# Designing a nanobody against an HMA domain-containing protein

Target, an HMA domain-containing protein: METLDHIHVFKTNLGLVCPNCEVHKLLDALDEISDWNVDCEDVDCVLRVVSEKLRPTTIINIIKSFGYECAELQ

Starting nanobody, numbered sequentially along the chain: QVQLVESGGGLAQAGGSLRLSCAASGRISLIIYTAWFRQPPGKEREFVAAGFRFDGETYYADSVKGRFTISRDNAKNTVYLQMNSLKPEDTAVYYCAANTRGSPDSEEYYDYWGQGTQVTVSS

Predicted starting complex, target first:
Amino acid sequence: METLDHIHVFKTNLGLVCPNCEVHKLLDALDEISDWNVDCEDVDCVLRVVSEKLRPTTIINIIKSFGYECAELQ
Amino acid sequence: QVQLVESGGGLAQAGGSLRLSCAASGRISLIIYTAWFRQPPGKEREFVAAGFRFDGETYYADSVKGRFTISRDNAKNTVYLQMNSLKPEDTAVYYCAANTRGSPDSEEYYDYWGQGTQVTVSS
């Protein structure tokens, strides 16, 4: 599959995000997010979000609204 | 689960201004949009404005664009509707509503509603 220009990558302190937690429910509810995952094996707990419409700062605001740290990776 | 409390309604003259407030409490973590709807006398409830919780994205009914402004104070979990250049046809009961399903202007996606606040605009 072609790599999209709208893949956003973040350093976080999330951890394993289960289907019943509020973070998982919110990320799944946003139509603007076509796919997302968390790499719990990475020391940075990397969050990947695929979105054509959402800006990185908006995604950071979403993650911070649950009390987690989140910063864009370069 | 989510409680919404409106305030700021009342009487205004045509051309005047009012600001409505909607304070949210409870399990607000899943709210995506907070919106204002209104029900004019003898008419069906209609969409007025909505704000996305996580950035400055806003949506307005054509009838209020340029006159009404929705804004948010995240520290207070409060959404405001600034209503300027009021007209008699803006007379209605205004409802605050919260959406957890990602569609900003469809009433059917709003699961939580306030009790409403009356706005009356005289000529």

All structures and changes in binding described here are computational predictions, and none has been confirmed by measurement.

## The CDR3 edge and the hydrophobic patch

Problem: With the starting nanobody as the reference, what does G102V in CDR3 do?

Solution: The modelled interface deteriorates sharply, so the reference stays. Glycine only grazes target A29 and D31, as does valine, so the contacts leave the loss unexplained. A branched, nonpolar side chain may suit this part of CDR3 poorly.

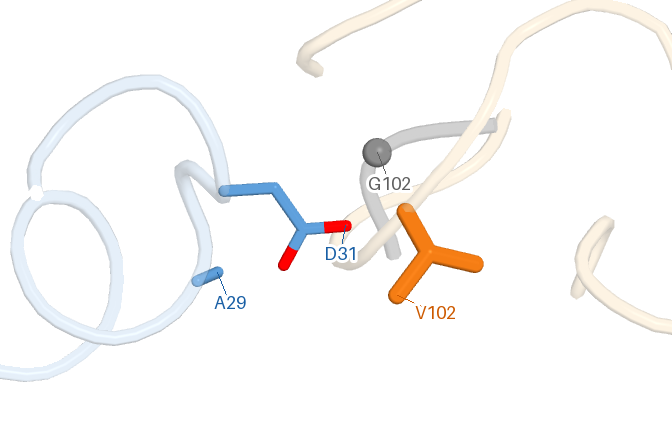
G102V beside target A29 and D31, with the old side chain gray, the new one orange and target residues blue. In every panel, a dashed line is a polar contact in that particular model; the text goes by what most predictions agree on, which may be fewer bonds.

Problem: How does a design with I32V in CDR1 and F54S in CDR2 fare?

Solution: The pair is predicted to be strongly deleterious and is dropped. Binder I32 rests against target L26, A29 and L30, while binder F54 covers target L26, I62 and S65 and makes a backbone hydrogen bond to N61. The variant cannot be placed reliably, plausibly because both substitutions remove nonpolar surface from this hydrophobic patch.

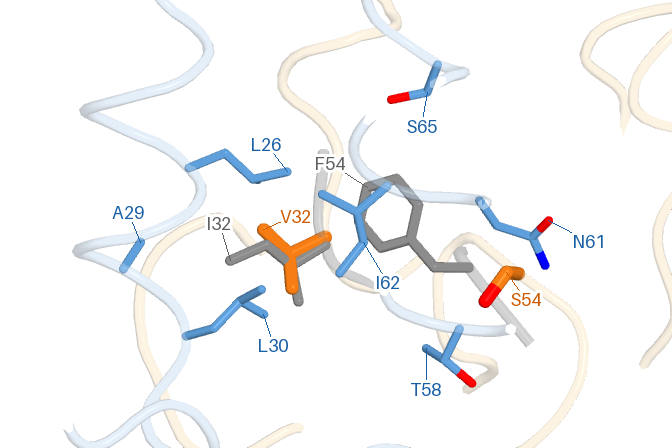
I32V and F54S laid onto the reference pose, with target L26, A29, L30 and I62.

Problem: What follows from combining D55A in CDR2 with R101Y in CDR3?

Solution: The modelled interface deteriorates greatly, and neither is kept. Binder D55 lies against target T58 and hydrogen bonds to it, whereas binder R101 just brushes target A29. Alanine cannot supply that side-chain bond, but the new binding mode is uncertain and either substitution could be responsible.

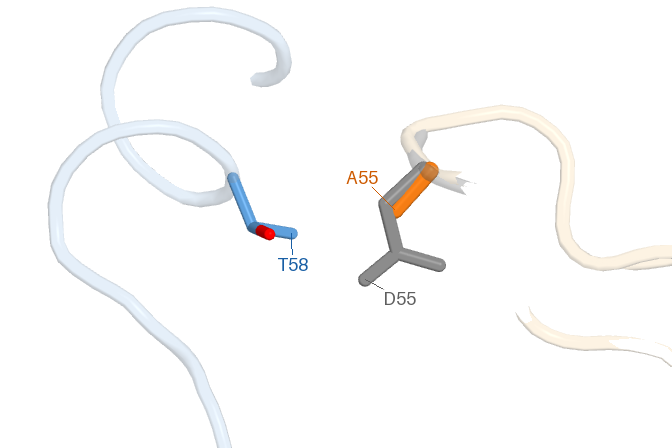
D55A laid onto the reference pose beside target T58.

## CDR1 and its neighbouring loops

Problem: What happens when CDR1 takes both S29W and L30R?

Solution: The predicted effect is highly deleterious, leaving the reference unchanged. Binder S29 hydrogen bonds to target E22 and touches F66, while binder L30 lies along target E22 and K25 on a helix. No dependable arrangement emerges for the variant. Losing the serine hydroxyl may matter, as may bringing a positive charge near target K25.

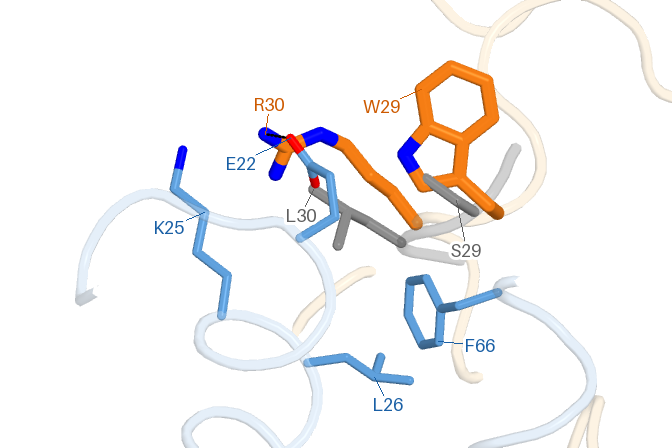
S29W and L30R with target E22, K25, L26 and F66.

Problem: What does the single CDR1 substitution L30Y do?

Solution: The modelled interface deteriorates severely, so leucine stays. Tyrosine still meets target E22 and K25, yet over in CDR2, binder F52 loses its contact with target L54. The larger ring may shift how the whole nanobody sits, which is a reason to look beyond the substituted residue.

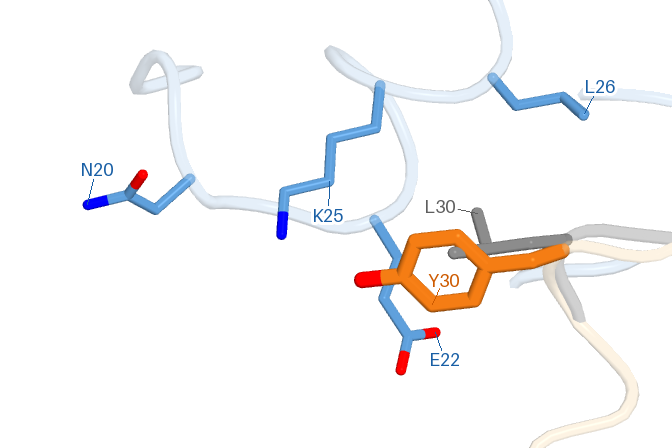
L30Y with target N20, E22, K25 and L26.

Problem: How does the interface respond to I32F in CDR1 with D55N in CDR2?

Solution: It deteriorates markedly in the model, and both are discarded. The variant has no clear placement, so neither the nonpolar contacts of binder I32 nor the bond from binder D55 to target T58 can be followed. Phenylalanine may crowd target L26, A29 and L30, and neutral asparagine may accept a hydrogen bond less well than aspartate.

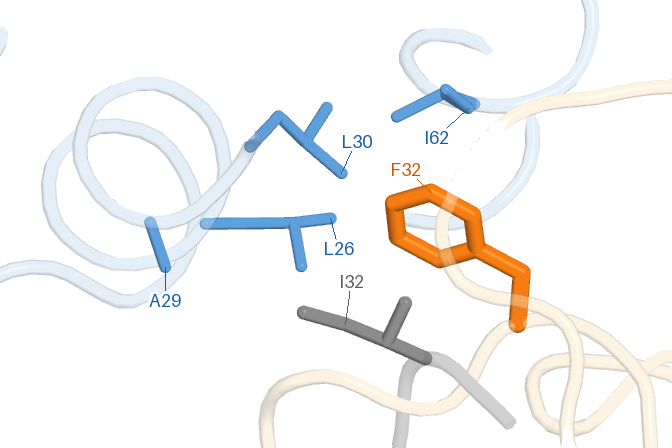
I32F with target L26, A29, L30 and I62.

Problem: Back in CDR3, what comes of G102L?

Solution: Leucine is predicted to be strongly deleterious and is not adopted. Glycine's faint contact with target A29 and D31 gives way to an ill-defined complex. Together with valine, this suggests that hydrophobic bulk is unwelcome beside the target's acidic loop.

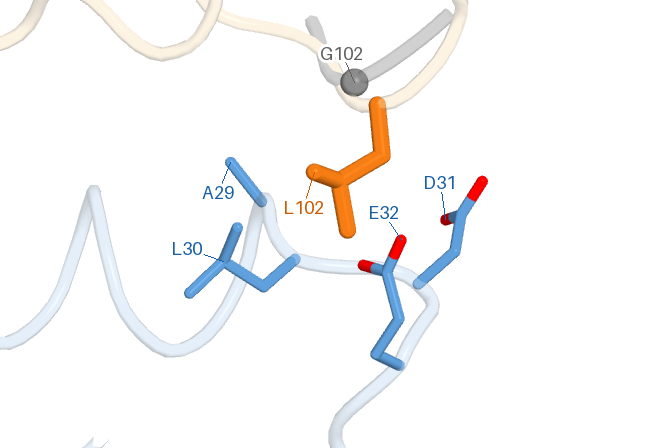
G102L laid onto the reference pose, with target A29, L30, D31 and E32.

Problem: What is the effect of R27V in CDR1 plus F52R in CDR2?

Solution: The modelled interface deteriorates steeply, and the reference stands. There, binder R27 forms a salt bridge with target E22, and binder F52 leans on target loop residues L30 and L54. Valine cannot form the bridge, and arginine offers a charge to leucines. Either could explain why the variant finds no convincing position.

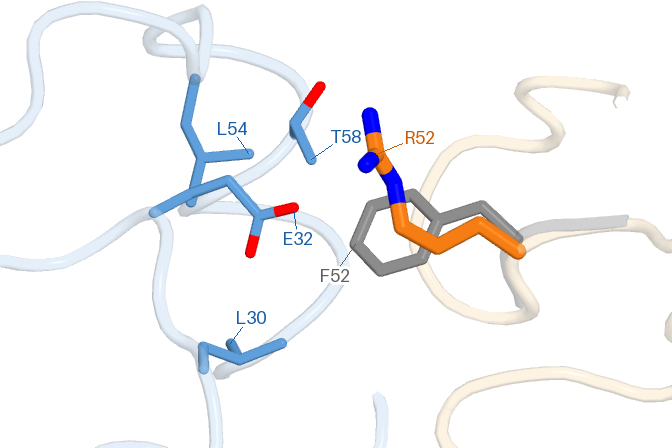
F52R laid onto the reference pose, with target L30, E32, L54 and T58.

Problem: How do two aromatic substitutions fare, L30F in CDR1 and R101W in CDR3?

Solution: They are predicted to be very deleterious together and are set aside. In the reference, binder L30 fits against target E22 and K25, and binder R101 skims target A29. Where the new rings sit is uncertain. The result echoes L30Y, although tryptophan could contribute too.

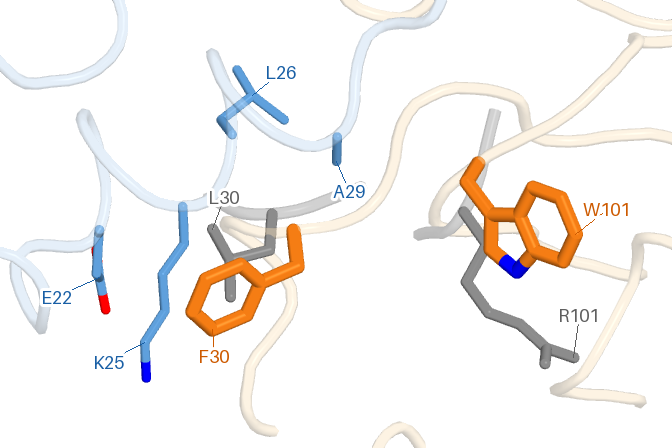
L30F and R101W with target E22, K25, L26 and A29.

## CDR2 against the target helices

Problem: What if L30F is paired instead with F54M in CDR2?

Solution: Again the modelled interface deteriorates greatly, and neither is carried forward. No trustworthy geometry is obtained. Flexible methionine may cover target L26 and I62 less well than a flat ring does, but its effect cannot be separated from that of L30F.

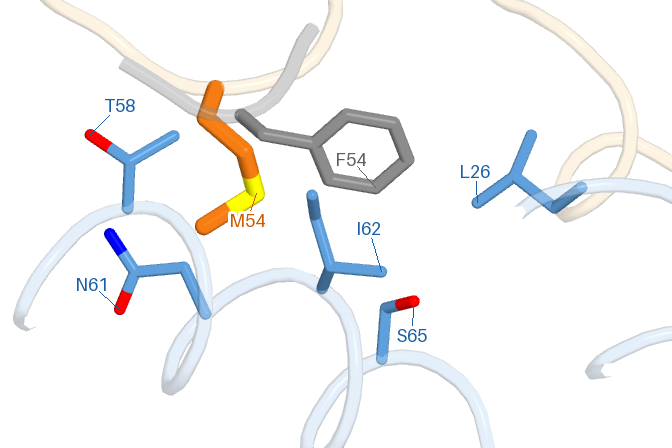
F54M laid onto the reference pose, with target L26, N61, I62 and S65.

Problem: What does F54L do on its own?

Solution: This CDR2 substitution is predicted to be severely deleterious, so phenylalanine remains. Without the ring against target L26, I62 and S65, the model cannot settle on a binding mode. Since leucine is also hydrophobic, the site appears to need phenylalanine's size or shape as well.

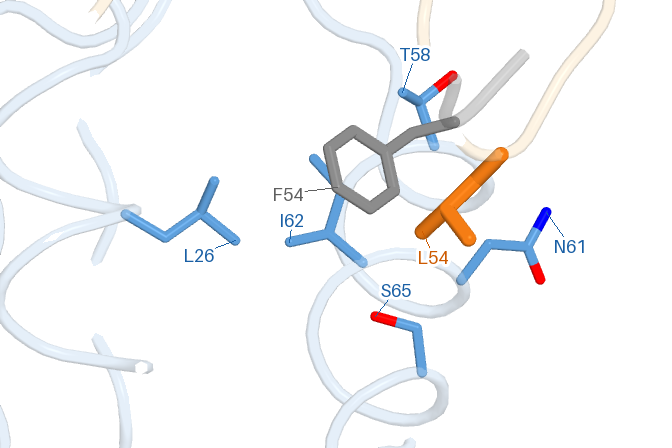
F54L with target L26, N61, I62 and S65.

Problem: How does a design carrying D55H in CDR2 and R101V in CDR3 compare?

Solution: Its modelled interface deteriorates heavily, and it is rejected. Histidine replaces the small carboxylate bonded to target T58, valine replaces an arginine that hardly reaches target A29, and the resulting contacts are unresolved. The designs altering binder D55 all hint that aspartate matters, but each includes a second substitution.

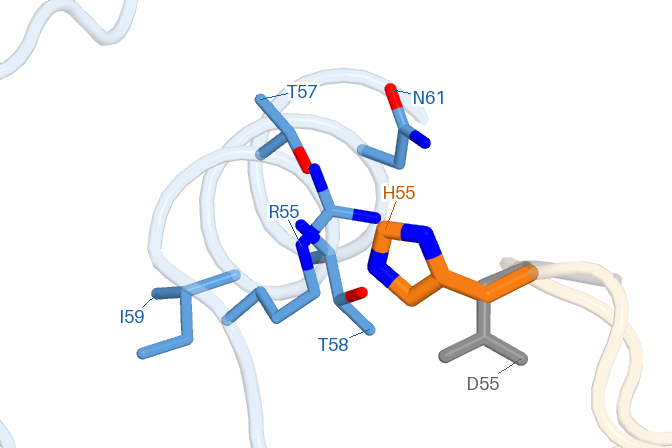
D55H laid onto the reference pose, with target R55, T57, T58 and N61.

## CDR3, CDR2 and the target loops

Problem: What happens when CDR3 takes G102S and S103K?

Solution: The modelled interface improves, and this design becomes the reference. Where glycine only grazes the surface, binder S102 nestles against target L30 and D31 and hydrogen bonds to E32. Binder position 103 goes from no stable contact to a light touch on target D31. A small hydrogen-bond donor and a positive charge plausibly complement this acidic loop, though their contributions are not separated.

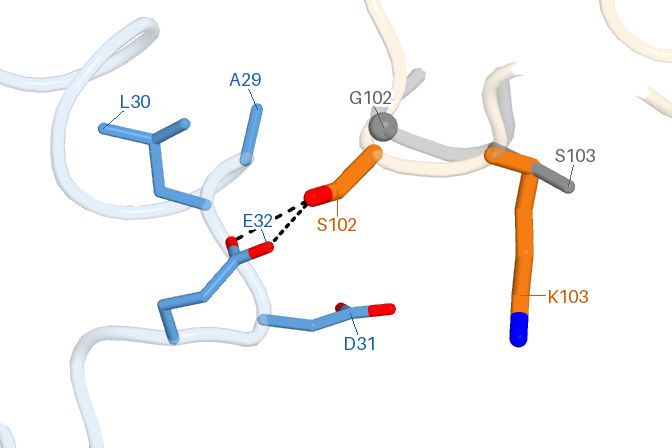
G102S and S103K with target A29, L30, D31 and E32.

Problem: On this reference, what does F52N in CDR2 do?

Solution: Asparagine is predicted to be highly deleterious and is dropped. Binder F52 sits against target L30 here, while the variant lacks a reliable placement. A short polar amide is probably a poor replacement for a ring covering a leucine.

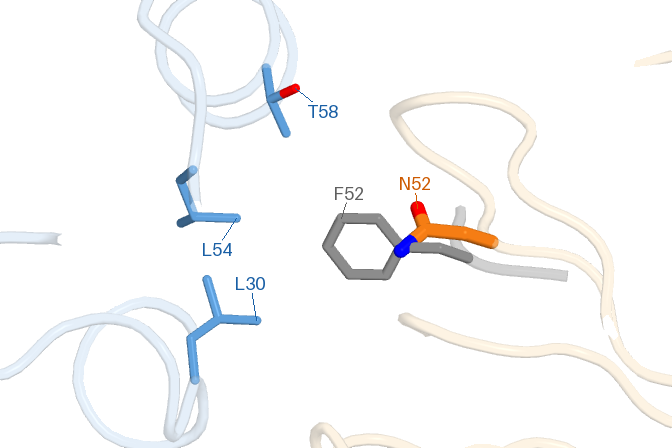
F52N with target L30, L54 and T58.

Problem: What comes of D105L, further along CDR3?

Solution: It is predicted to be beneficial and joins the reference. Neither aspartate nor leucine makes lasting contact with the target, so contacts do not explain the gain. Removing a negative charge might ease repulsion from the acidic target, or the loop's preferred shape might change.

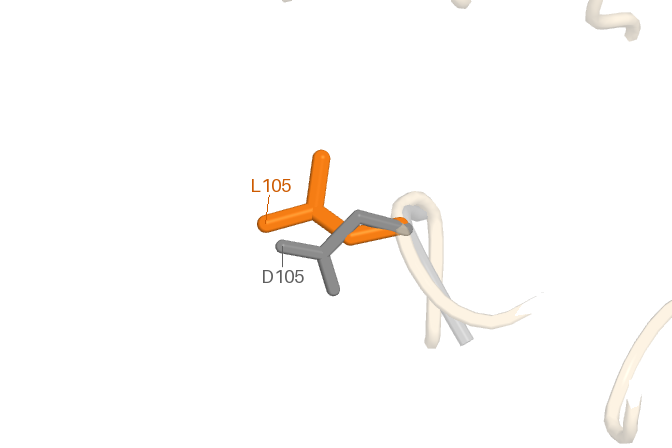
D105L, with no target residue close enough to be drawn.

Problem: What is the effect of E57T in CDR2 together with T100E in CDR3?

Solution: The modelled interface improves, and both enter the reference. Binder E57 has a salt bridge with target K53, whereas threonine makes no persistent contact. Binder position 100 just brushes target A29 before and after. These contacts do not account for the gain, but they show that a design can lose a salt bridge and still be favored.

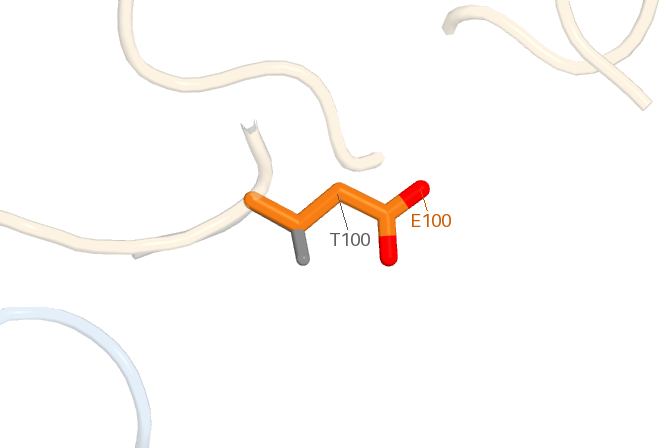
T100E, with no target residue near enough to be shown.

Problem: How do F54R in CDR2 and K103H in CDR3 fare?

Solution: The pair is predicted to be strongly deleterious, and the reference holds. In it, binder F54 covers target L26 and I62, and binder K103 now forms a salt bridge with target D31. The variant's position is uncertain. Arginine would put a charge in the hydrophobic patch, and mostly neutral histidine would probably weaken the bridge.

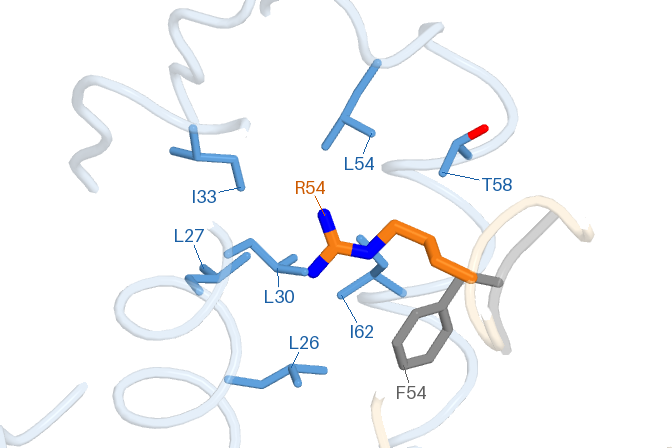
F54R laid onto the reference pose, with target L26, L30, L54 and I62.

Problem: What results from F52Y in CDR2 with S102A in CDR3?

Solution: The modelled interface deteriorates, so neither is kept. Binder F52 fits closely against target L30 and L54, but tyrosine only skims these residues, T58 and I62. Binder S102 now hydrogen bonds to target E32 and to the backbone of A29 and D31, while alanine still touches D31 but loses those bonds. Adding a hydroxyl at a nonpolar site and removing one at a polar site may both contribute.

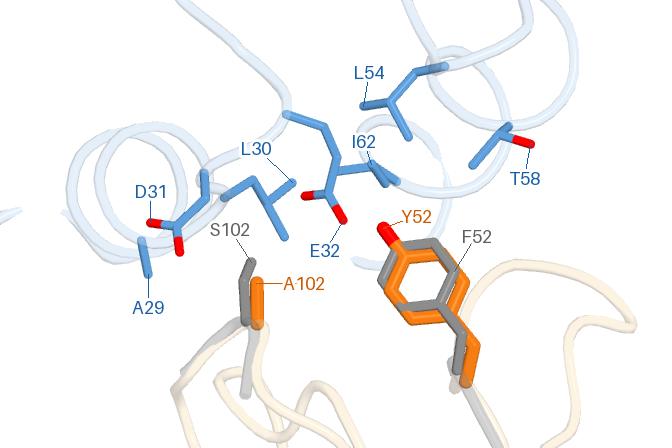
F52Y and S102A with target A29, L30, D31, E32 and L54.

Problem: What does S102R alone do in CDR3?

Solution: It is predicted to be very deleterious, and serine stays. Arginine keeps the hydrogen bond to the backbone of target A29, lies across A29, L30 and D31, and gains a salt bridge with D31. However, it loses serine's bonds to target E32 and the D31 backbone. A compact polar fit seems to matter more here than an opposite charge.

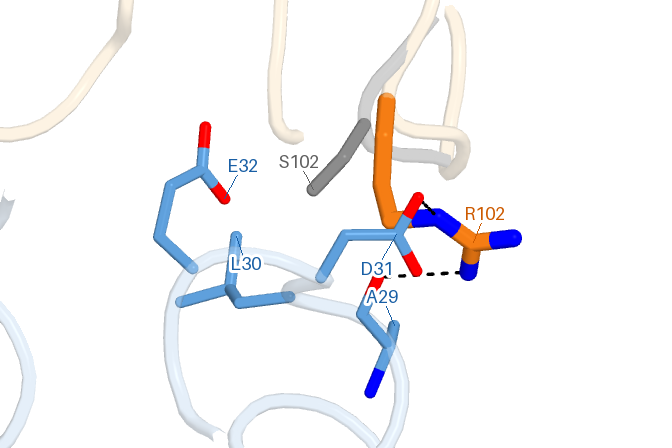
S102R with target A29, L30, D31 and E32.

## The whole interface

The best design carries E57T, T100E, G102S, S103K and D105L. Its modelled interface improves greatly over the start and is predicted with confidence.

Final sequence: QVQLVESGGGLAQAGGSLRLSCAASGRISLIIYTAWFRQPPGKEREFVAAGFRFDGTTYYADSVKGRFTISRDNAKNTVYLQMNSLKPEDTAVYYCAANERSKPLSEEYYDYWGQGTQVTVSS

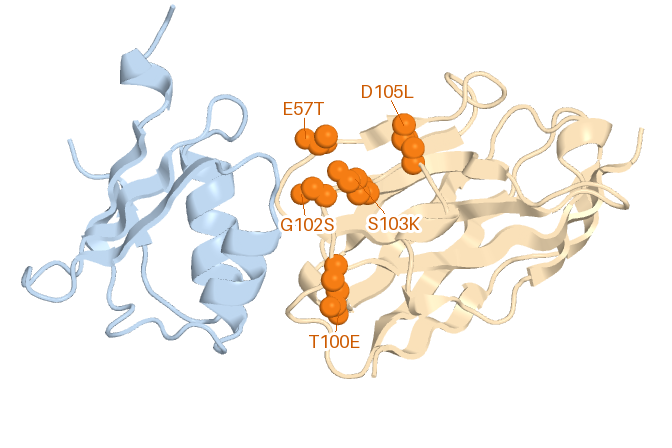
The final complex, with the target pale blue, the binder pale orange and side chains that differ from the start as orange spheres.

## What this target wants from a binder

The predictions favor closely fitted nonpolar side chains on the target's hydrophobic patch: binder I32 against target L26, A29 and L30, binder F52 against target L30 and L54, and binder F54 against target L26 and I62. They also favor leucine at binder position 30, along target E22, K25 and L26. Single substitutions support keeping binder L30, F52 and F54, while the evidence for I32 comes from pairs.

Around this patch, the favored design is polar. Binder S29 hydrogen bonds to target E22, and binder D55 to target T58, though neither is tested alone. At the target's acidic D31 and E32, the predictions favor a small hydroxyl side chain at binder position 102 with lysine at 103. They also favor D105L and the E57T and T100E pair, for reasons the contacts do not reveal.

The changes to avoid, by these predictions, are aromatic rings at binder position 30, polar or charged groups at 52, loss of the ring at 54, and branched or long side chains at 102.